# Redesigning a Nanobody Surface Around an Acidic Helix in a YlxR Family Protein

One glutamate, on a short helix of the target, is the busiest point of this interface: five different binder residues reach it. The target is a YlxR family protein from Actinomycetota, and the binder is a nanobody, a single antibody domain that makes its contacts mostly through three loops, CDR1, CDR2 and CDR3. Structures and effects on binding alike were computed here, not measured at the bench. Numbering is sequential along each chain as shown.

Target sequence: MSPERTCIGCRSTRHPDELLRVALIDRSLTIGAKAGGRGAWICPTEQCINSAEKRRALPRALRTEVPREAYEKLREAIISETVFSSDRSFVKR

Starting binder sequence: QVQLQESGGGLVQAGGSLRLSCAASGSTVSSNYVTWYRQAPGKQREWVATMYNENVKRYASSVEGRFTLSRDNAKNTVYLQMNSLKPEDTAVYYCNLNEGPDKYWGQGTQVTVSS

Folding the sequences together gives this model.
Amino acid sequence: MSPERTCIGCRSTRHPDELLRVALIDRSLTIGAKAGGRGAWICPTEQCINSAEKRRALPRALRTEVPREAYEKLREAIISETVFSSDRSFVKR
Amino acid sequence: QVQLQESGGGLVQAGGSLRLSCAASGSTVSSNYVTWYRQAPGKQREWVATMYNENVKRYASSVEGRFTLSRDNAKNTVYLQMNSLKPEDTAVYYCNLNEGPDKYWGQGTQVTVSS
């Protein structure tokens, strides 16, 4: 099996293609980038996003503040599925 | 205790179709992630597709456009519709259910695609 990654929401391990990568690249929070910057992996579900937000898992993993707008953008992205088709920067610092 | 039962495998000619079923008990498919993996003889197990919910489904590039996930909540079952089958799709197909950090596996169903 390809190298697995751990979801910061539910702590399950799974194939990277099953997960959403959120990364800090050039001072921007980016969804969907396969590499680059400091990144974290999360299941593309509201439940895992909610858990990560409550536990402040993204700020800790990315070593940057993550505003509420970023979590709202993550939730929007999983509904529209646009983040799975291309890299997208959605919050600048 | 969570149990998963795969079914629907078999022998089919290239270009044909099969529908695999993953029936769950002890947990619900509508509240958890259900994933299909496959393993061919002598190869590593590979990810095929994941159903996170009715609106979010992901497929490996090798099967995208040919395989489709669906589910029947009343039967607590997830389906994998496999169309345009190729010999390289030959493998044992396993379903997997994730309840948070806990993974549950079925015993697998054999799919054989002849040329």
């Amino acid at each position: 099996m390809s190298p697995e990654r751990t979801c910061i929401g539910c702590r399950s391990t799974r194939h990277p293609d099953e997960l959403l990568r959120v990364a800090l690249i050039d001072r921007s929070l980016t969804i969907g980038a396969k590499a680059g910057g400091r990144g974290a992996w999360i299941c593309p579900t509201e439940q895992c996003i909610n858990s990560a937000e409550k536990r402040r898992a993204l700020p800790r993993a990315l070593r940057t503040e993550v505003p509420r707008e970023a979590y709202e953008k993550l939730r929007e992205a999983i509904i529209s599925e646009t983040v799975f088709s291309s890299d997208r920067s959605f919050v600048k610092r | 205790q969570v149990q998963l039962q795969e079914s629907g495998g078999g022998l089919v000619q290239a270009g044909g179709s099969l529908r695999l079923s993953c029936a769950a008990s002890g947990s619900t498919v509508s509240s958890n992630y259900v994933t299909w993996y496959r393993q061919a003889p002598g190869k590593q197990r590979e990810w095929v597709a994941t159903m996170y919910n009715e609106n979010v489904k992901r497929y490996a590039s090798s099967v995208e456009g040919r395989f489709t996930l669906s589910r029947d909540n009343a039967k607590n079952t997830v389906y994998l519709q496999m169309n345009s089958l190729k010999p390289e799709d030959t493998a044992v197909y396993y379903c997997n259910l994730n309840e948070g950090p806990d993974k549950y596996w079925g015993q697998g169903t054999q799919v054989t695609v002849s040329s």

The glutamate is the target's Glu18. In the starting design, the binder's Thr35, Tyr37, Trp47, Thr50 and Tyr52 all touched it. Around it lay the target's Asp17, the strand residues Thr13 and Arg14, and a loop containing Cys43, Pro44 and Thr45. At one edge, Lys103 of CDR3 met the target's Glu4; at another, Arg58 of CDR2 lay against Phe84. Each design below made one change to the current lead, which at first was this starting binder.

## E99K

Glu99 sits in CDR3, the loop that also carries Lys103. It had no steady contact with the target, and the change to lysine reversed its charge from negative to positive. Predicted binding was essentially unchanged, so the starting binder remained the current lead. Lys99 found no steady partner either. A side chain that meets nothing probably has little influence, even when its charge flips.

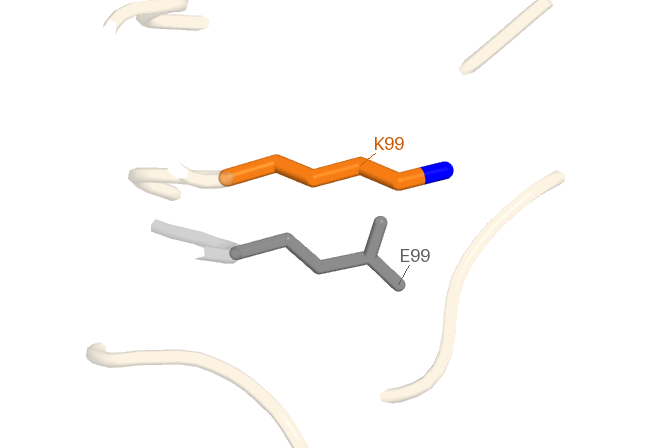
Close-up of E99K, with the old side chain in gray and the new one in orange; no target residue is close enough to be drawn. The close-ups each come from a single predicted structure, whose polar contacts are dashed; the text counts only contacts that most of the models share.

## N55L

Asn55 lies in CDR2 and, like Glu99, made no steady contact with the target. Leucine replaced its polar amide with a greasy, branched side chain. The change was predicted to be neutral, and the lead did not move. Leu55 could not be placed with confidence, so there is no sign that it found a nonpolar surface to cover.

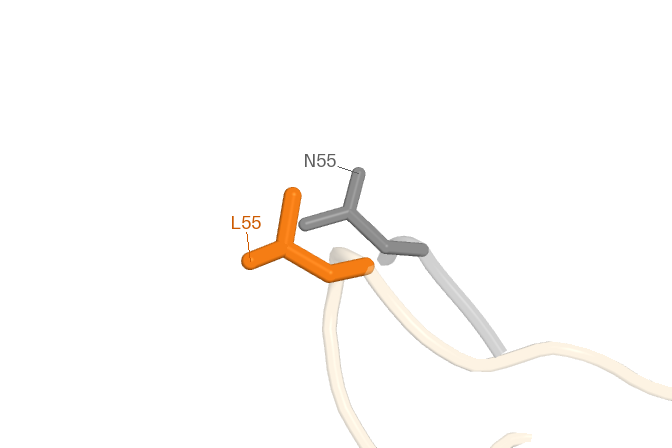
Close-up of N55L; no target residue is close enough to be drawn.

## V56T

Next to it in CDR2, Val56 rested against the target's Pro44, a small nonpolar contact. Threonine is close to valine in size but swaps a methyl group for a hydroxyl. The modelled interface neither improved nor deteriorated, and the lead was kept. Thr56 made only a marginal contact with Pro44. The original touch was probably too slight for its loss to matter much.

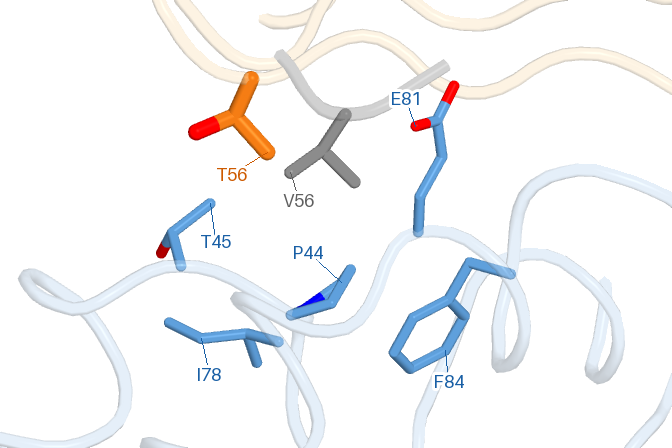
Close-up of V56T, with the target's Pro44, Thr45, Ile78, Glu81 and Phe84.

## K57R

Lys57, also in CDR2, came only marginally within reach of the target's Glu81. Arginine keeps the positive charge and spreads it over a broader group. Computed binding held level, and the lead stayed as it was. Arg57 had no steady contact with the target, so even the faint approach to Glu81 was gone. With the charge preserved and so little contact at stake, a flat result is unsurprising.

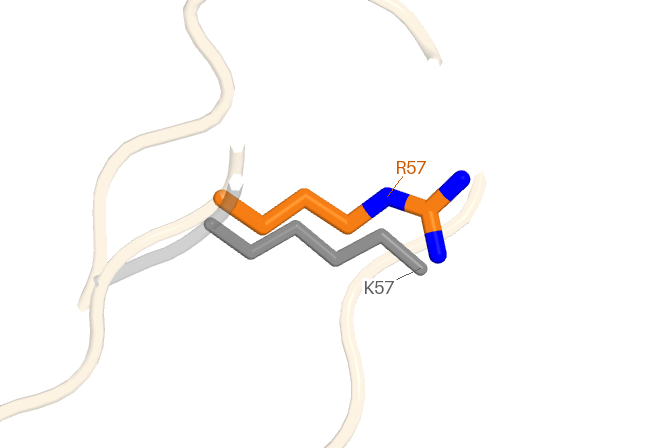
Close-up of K57R; no target residue is close enough to be drawn.

## Y52M

Tyr52 was one of the main contact residues of CDR2. Its ring lay against the target's Glu18, Pro44 and Thr45, and its side chain hydrogen-bonded to the backbone of Glu18. Methionine is also fairly large and largely nonpolar, but it is flexible and has no ring. Computed binding went down, and the change was not carried forward. Met52 had no reliable modelled position. The likeliest loss is the flat aromatic surface, the hydrogen bond, or both; this design alone cannot separate them.

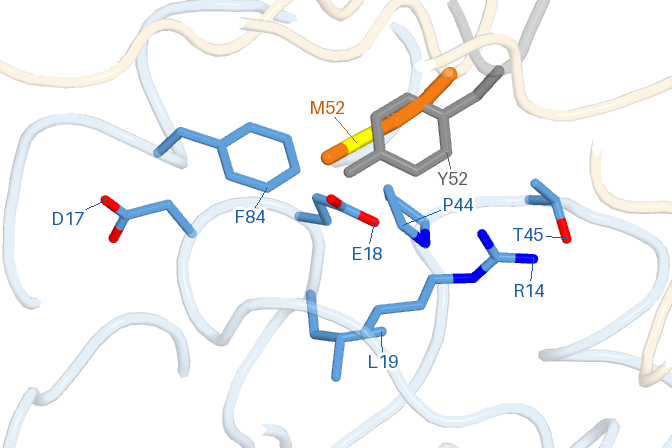
Close-up of Y52M, with the target's Arg14, Asp17, Glu18, Leu19, Pro44, Thr45 and Phe84.

## R58E

Arg58, at the far end of CDR2, packed against the target's Phe84, in a neighborhood that also holds Asp17, Glu18 and Glu81. Glutamate reversed its charge. The change was predicted to be deleterious, and Arg58 was retained. The model gave no dependable placement for Glu58. Putting a negative charge near three acidic target residues probably introduced repulsion where arginine had offered attraction.

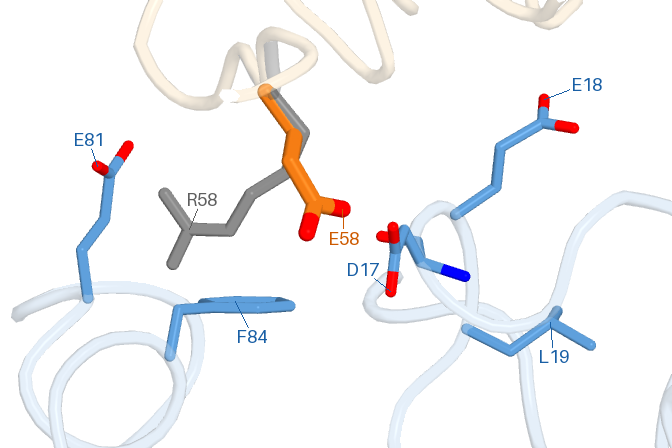
Close-up of R58E, the variant laid onto the earlier design's pose, with the target's Asp17, Glu18, Leu19, Glu81 and Phe84.

## N98R

Asn98 of CDR3 just grazed the target's Arg14. Arginine brought a longer side chain and a positive charge to the same spot. Predicted binding was weaker, and the lead kept its asparagine. Arg98 was not confidently positioned. Two positive charges close together tend to repel, which may be the reason here.

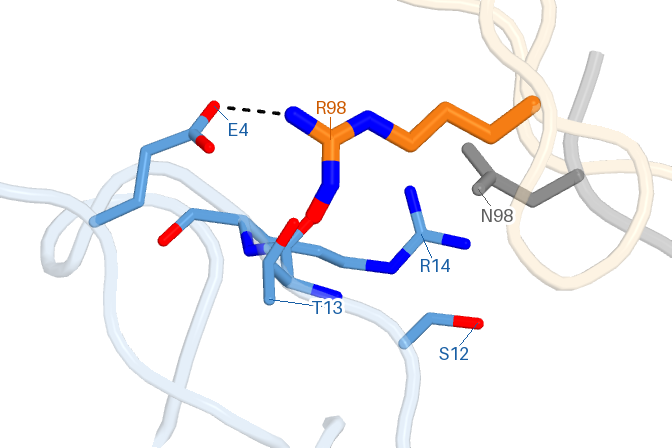
Close-up of N98R, with the target's Glu4, Ser12, Thr13 and Arg14.

## N55A

This design returned to Asn55, still without a steady target contact, and cut the side chain back to a single methyl group. The result was again neutral, leaving the lead unchanged. Ala55 had no confident placement. Against this lead, neither a bulky nonpolar side chain nor a tiny one made a predicted difference.

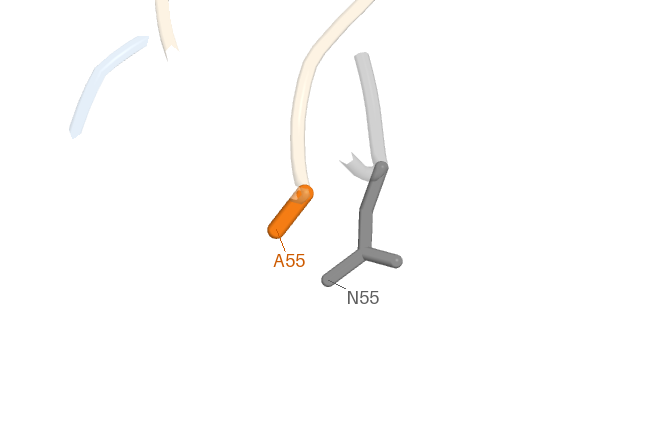
Close-up of N55A; no target residue is close enough to be drawn.

## Y33F

Tyr33 of CDR1 packed on the target's Arg14, Cys43 and Thr45, and also hydrogen-bonded to Thr45. Phenylalanine keeps the ring but lacks the hydroxyl, so the change tested what that one polar group was worth. Computed binding barely shifted, and the lead carried on with Tyr33. Phe33 still covered Arg14 and Cys43 but lost both its contacts with Thr45. The ring probably does most of the work at this position.

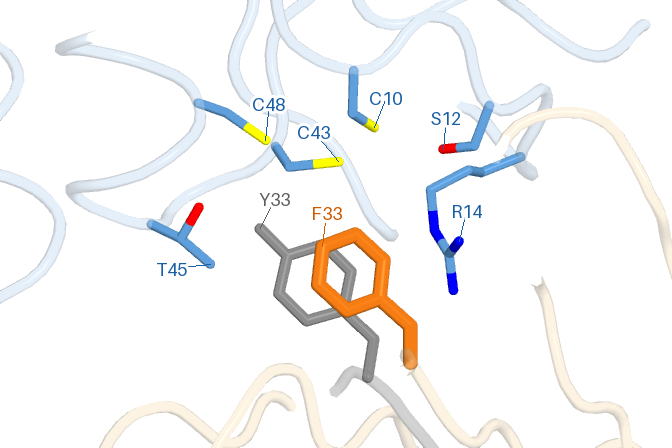
Close-up of Y33F, with the target's Cys10, Ser12, Arg14, Cys43, Thr45 and Cys48.

## R58N

Arg58, still packed on Phe84, was next exchanged for asparagine, which is shorter and uncharged but polar. The modelled interface deteriorated, and arginine stayed in the lead. Asn58 had no trustworthy position. Since asparagine adds no negative charge, repulsion cannot be the whole story at this site; the loss of arginine's positive charge and reach fits both designs.

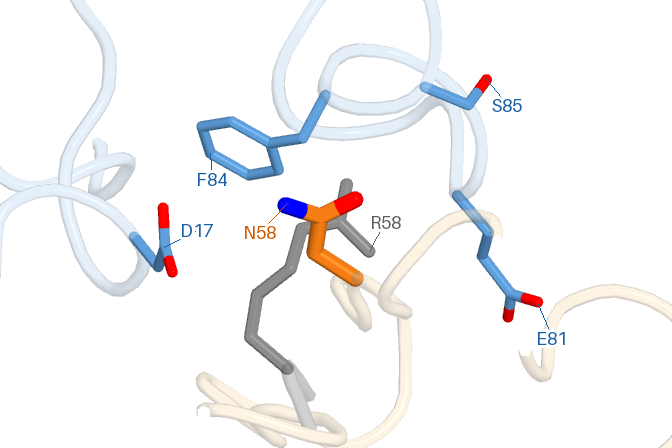
Close-up of R58N, with the target's Asp17, Glu81, Phe84 and Ser85.

## K103R

Lys103 of CDR3 formed a salt bridge with the target's Glu4. It also packed on Thr13 and hydrogen-bonded to both that residue's side chain and its backbone. Arginine keeps the positive charge on a larger group. Predicted binding was stronger, and K103R became part of the current lead. Arg103 held the salt bridge with Glu4, though its contacts with Thr13 were no longer seen; elsewhere, Tyr52 now packed on Arg14. A count of contacts would not have foretold the gain. Arginine's broader charged group may simply suit Glu4 better.

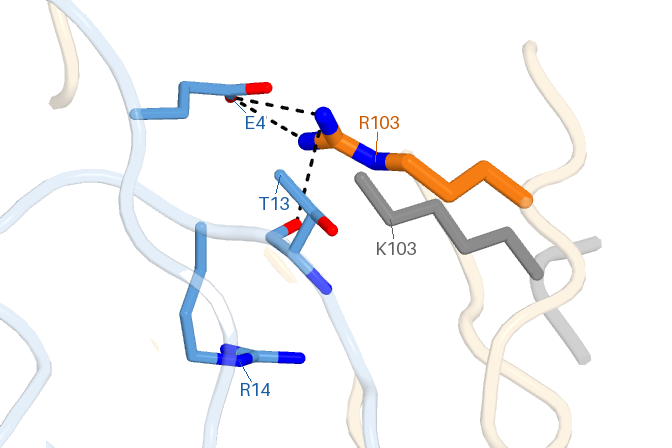
Close-up of K103R, with the target's Glu4, Thr13 and Arg14.

## R103G

In the new lead, Arg103 was held to Glu4 by its salt bridge. Glycine removed the whole side chain, charge included. Computed binding went down, so Arg103 remained. Gly103 was not placed with confidence, and it has no side chain with which to pair with Glu4. Loss of that charge pairing is the simplest explanation, although glycine also makes a loop more flexible.

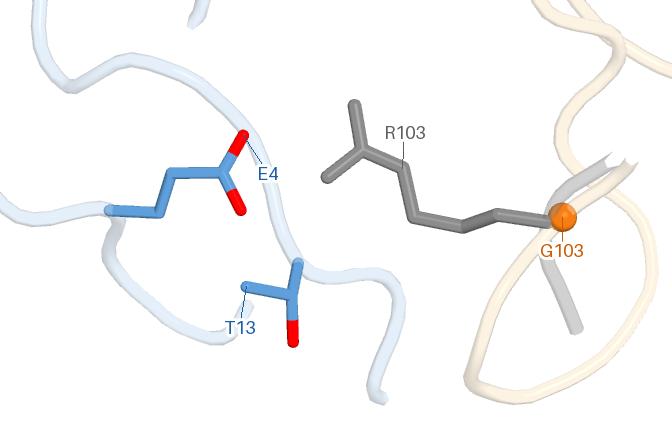
Close-up of R103G, the variant laid onto the earlier design's pose, with the target's Glu4 and Thr13.

## Y52F

In the current lead, Tyr52 lay against the target's Arg14, Glu18, Cys43, Pro44 and Thr45, and hydrogen-bonded to the backbone of Glu18. Phenylalanine keeps the ring and gives up the hydroxyl, and with it that bond. The modelled interface improved greatly, and Y52F joined the lead. Phe52 packed on the same five residues, while Thr35 gained a hydrogen bond to Arg14. The ring seems to be what matters here, and burying it without a hydroxyl may cost less. This also fits the poor showing of methionine, which is nonpolar but not aromatic.

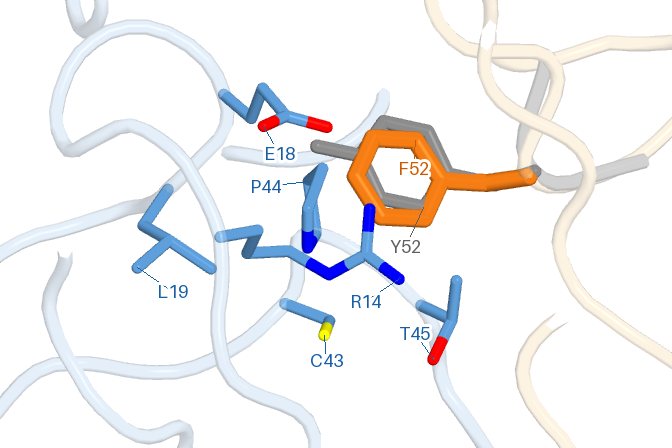
Close-up of Y52F, with the target's Arg14, Glu18, Leu19, Cys43, Pro44 and Thr45.

## R58Y

By this stage Arg58 packed on Phe84 and also hydrogen-bonded to the backbone of Asp17. Tyrosine offered a large aromatic ring, which might stack on Phe84, but no charge. Predicted binding was far weaker, and the lead kept Arg58. Tyr58 had no confident position. Size and aromaticity evidently did not compensate for the missing positive charge beside the acidic residues, the one feature that glutamate, asparagine and tyrosine all lack.

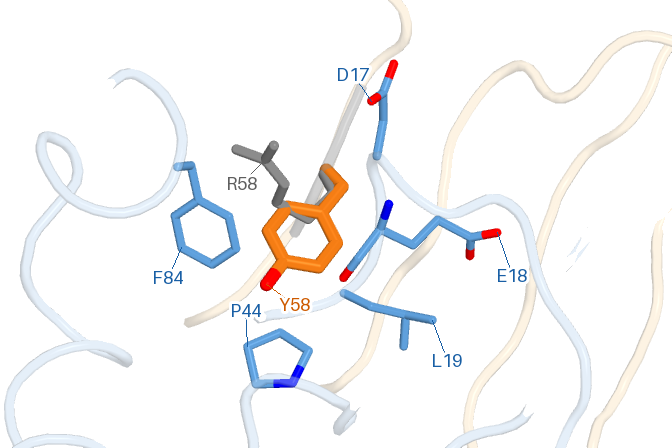
Close-up of R58Y, the variant laid onto the earlier design's pose, with the target's Asp17, Glu18, Leu19, Pro44 and Phe84.

## N55S

Asn55 still had no steady contact with the target. Serine is smaller but, unlike leucine or alanine, remains polar. The change was predicted to be beneficial, and N55S entered the lead. Ser55 touched nothing steadily either; the difference appeared at Arg58, which left Phe84 and packed on Glu18 and Pro44 instead. The effect may therefore be indirect, through a small shift in CDR2, but the contacts do not prove it.

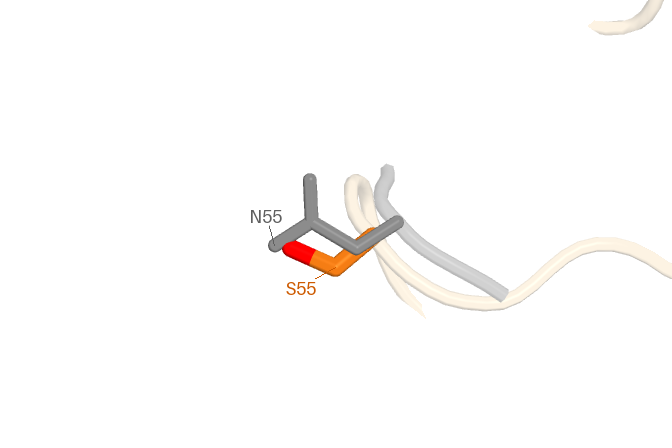
Close-up of N55S; no target residue is close enough to be drawn.

## R103K

Arg103 now paired with Glu4 and hydrogen-bonded to the backbone of Thr13. This change restored the lysine of the starting binder, within a lead that had since altered at two other positions. Predicted binding was weaker, and arginine stayed. Lys103 kept both of those contacts and added a hydrogen bond to the side chain of Thr13. Elsewhere, Trp47 lost its hydrogen bond to Glu18, and Arg58 exchanged Pro44 for Phe84. The contacts at position 103 do not explain the drop, but arginine was favored over lysine in both backgrounds.

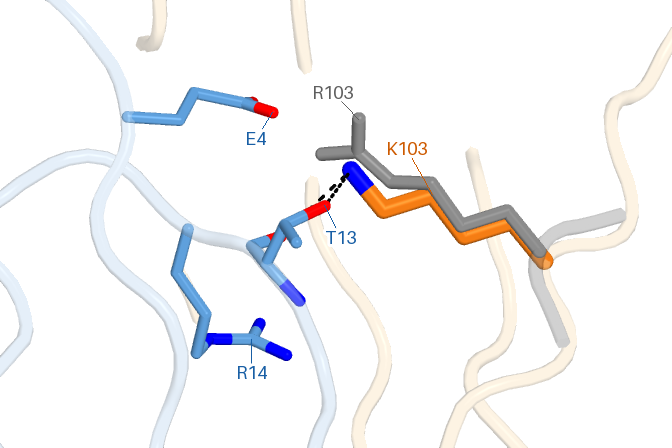
Close-up of R103K, with the target's Glu4, Thr13 and Arg14.

## The best design

The best design carried K103R, Y52F and N55S, and its predicted binding was far stronger than that of the starting binder. Its modelled interface earned only moderate confidence.

Final binder sequence: QVQLQESGGGLVQAGGSLRLSCAASGSTVSSNYVTWYRQAPGKQREWVATMFNESVKRYASSVEGRFTLSRDNAKNTVYLQMNSLKPEDTAVYYCNLNEGPDRYWGQGTQVTVSS

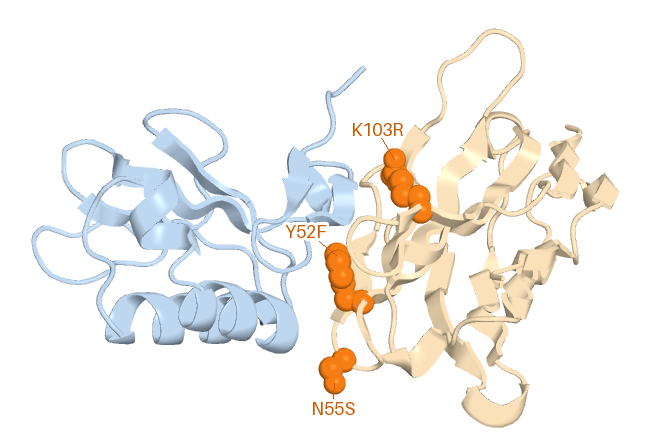
The whole final complex, with the target in pale blue, the binder in pale orange, and the side chains that differ from the start as orange spheres.

## What this target wants from a binder

The predictions favor an aromatic ring at position 52, resting on the target's Arg14, Glu18, Cys43, Pro44 and Thr45. Phenylalanine did best there and methionine poorly, so flatness appears to count for more than nonpolar character alone. At position 33 a ring also serves, with or without its hydroxyl.

They favor positive charge at two places. Position 103 should carry arginine to meet Glu4; lysine can form the same salt bridge but ranked lower, and glycine forfeits it. Position 58 should stay arginine, near Asp17 and Glu18, since acidic, neutral polar and aromatic replacements all fared worse. Near Arg14 the preference turns around: added positive charge at position 98 is best avoided, and asparagine, which in the final model hydrogen-bonds to Arg14, is the safer choice.

Position 55 calls for more caution. Serine helped, but it was tried in a later lead than leucine and alanine, so its advantage may depend on that background. Positions 56, 57 and 99 tolerated the single changes tried, which makes them less promising places to seek large gains.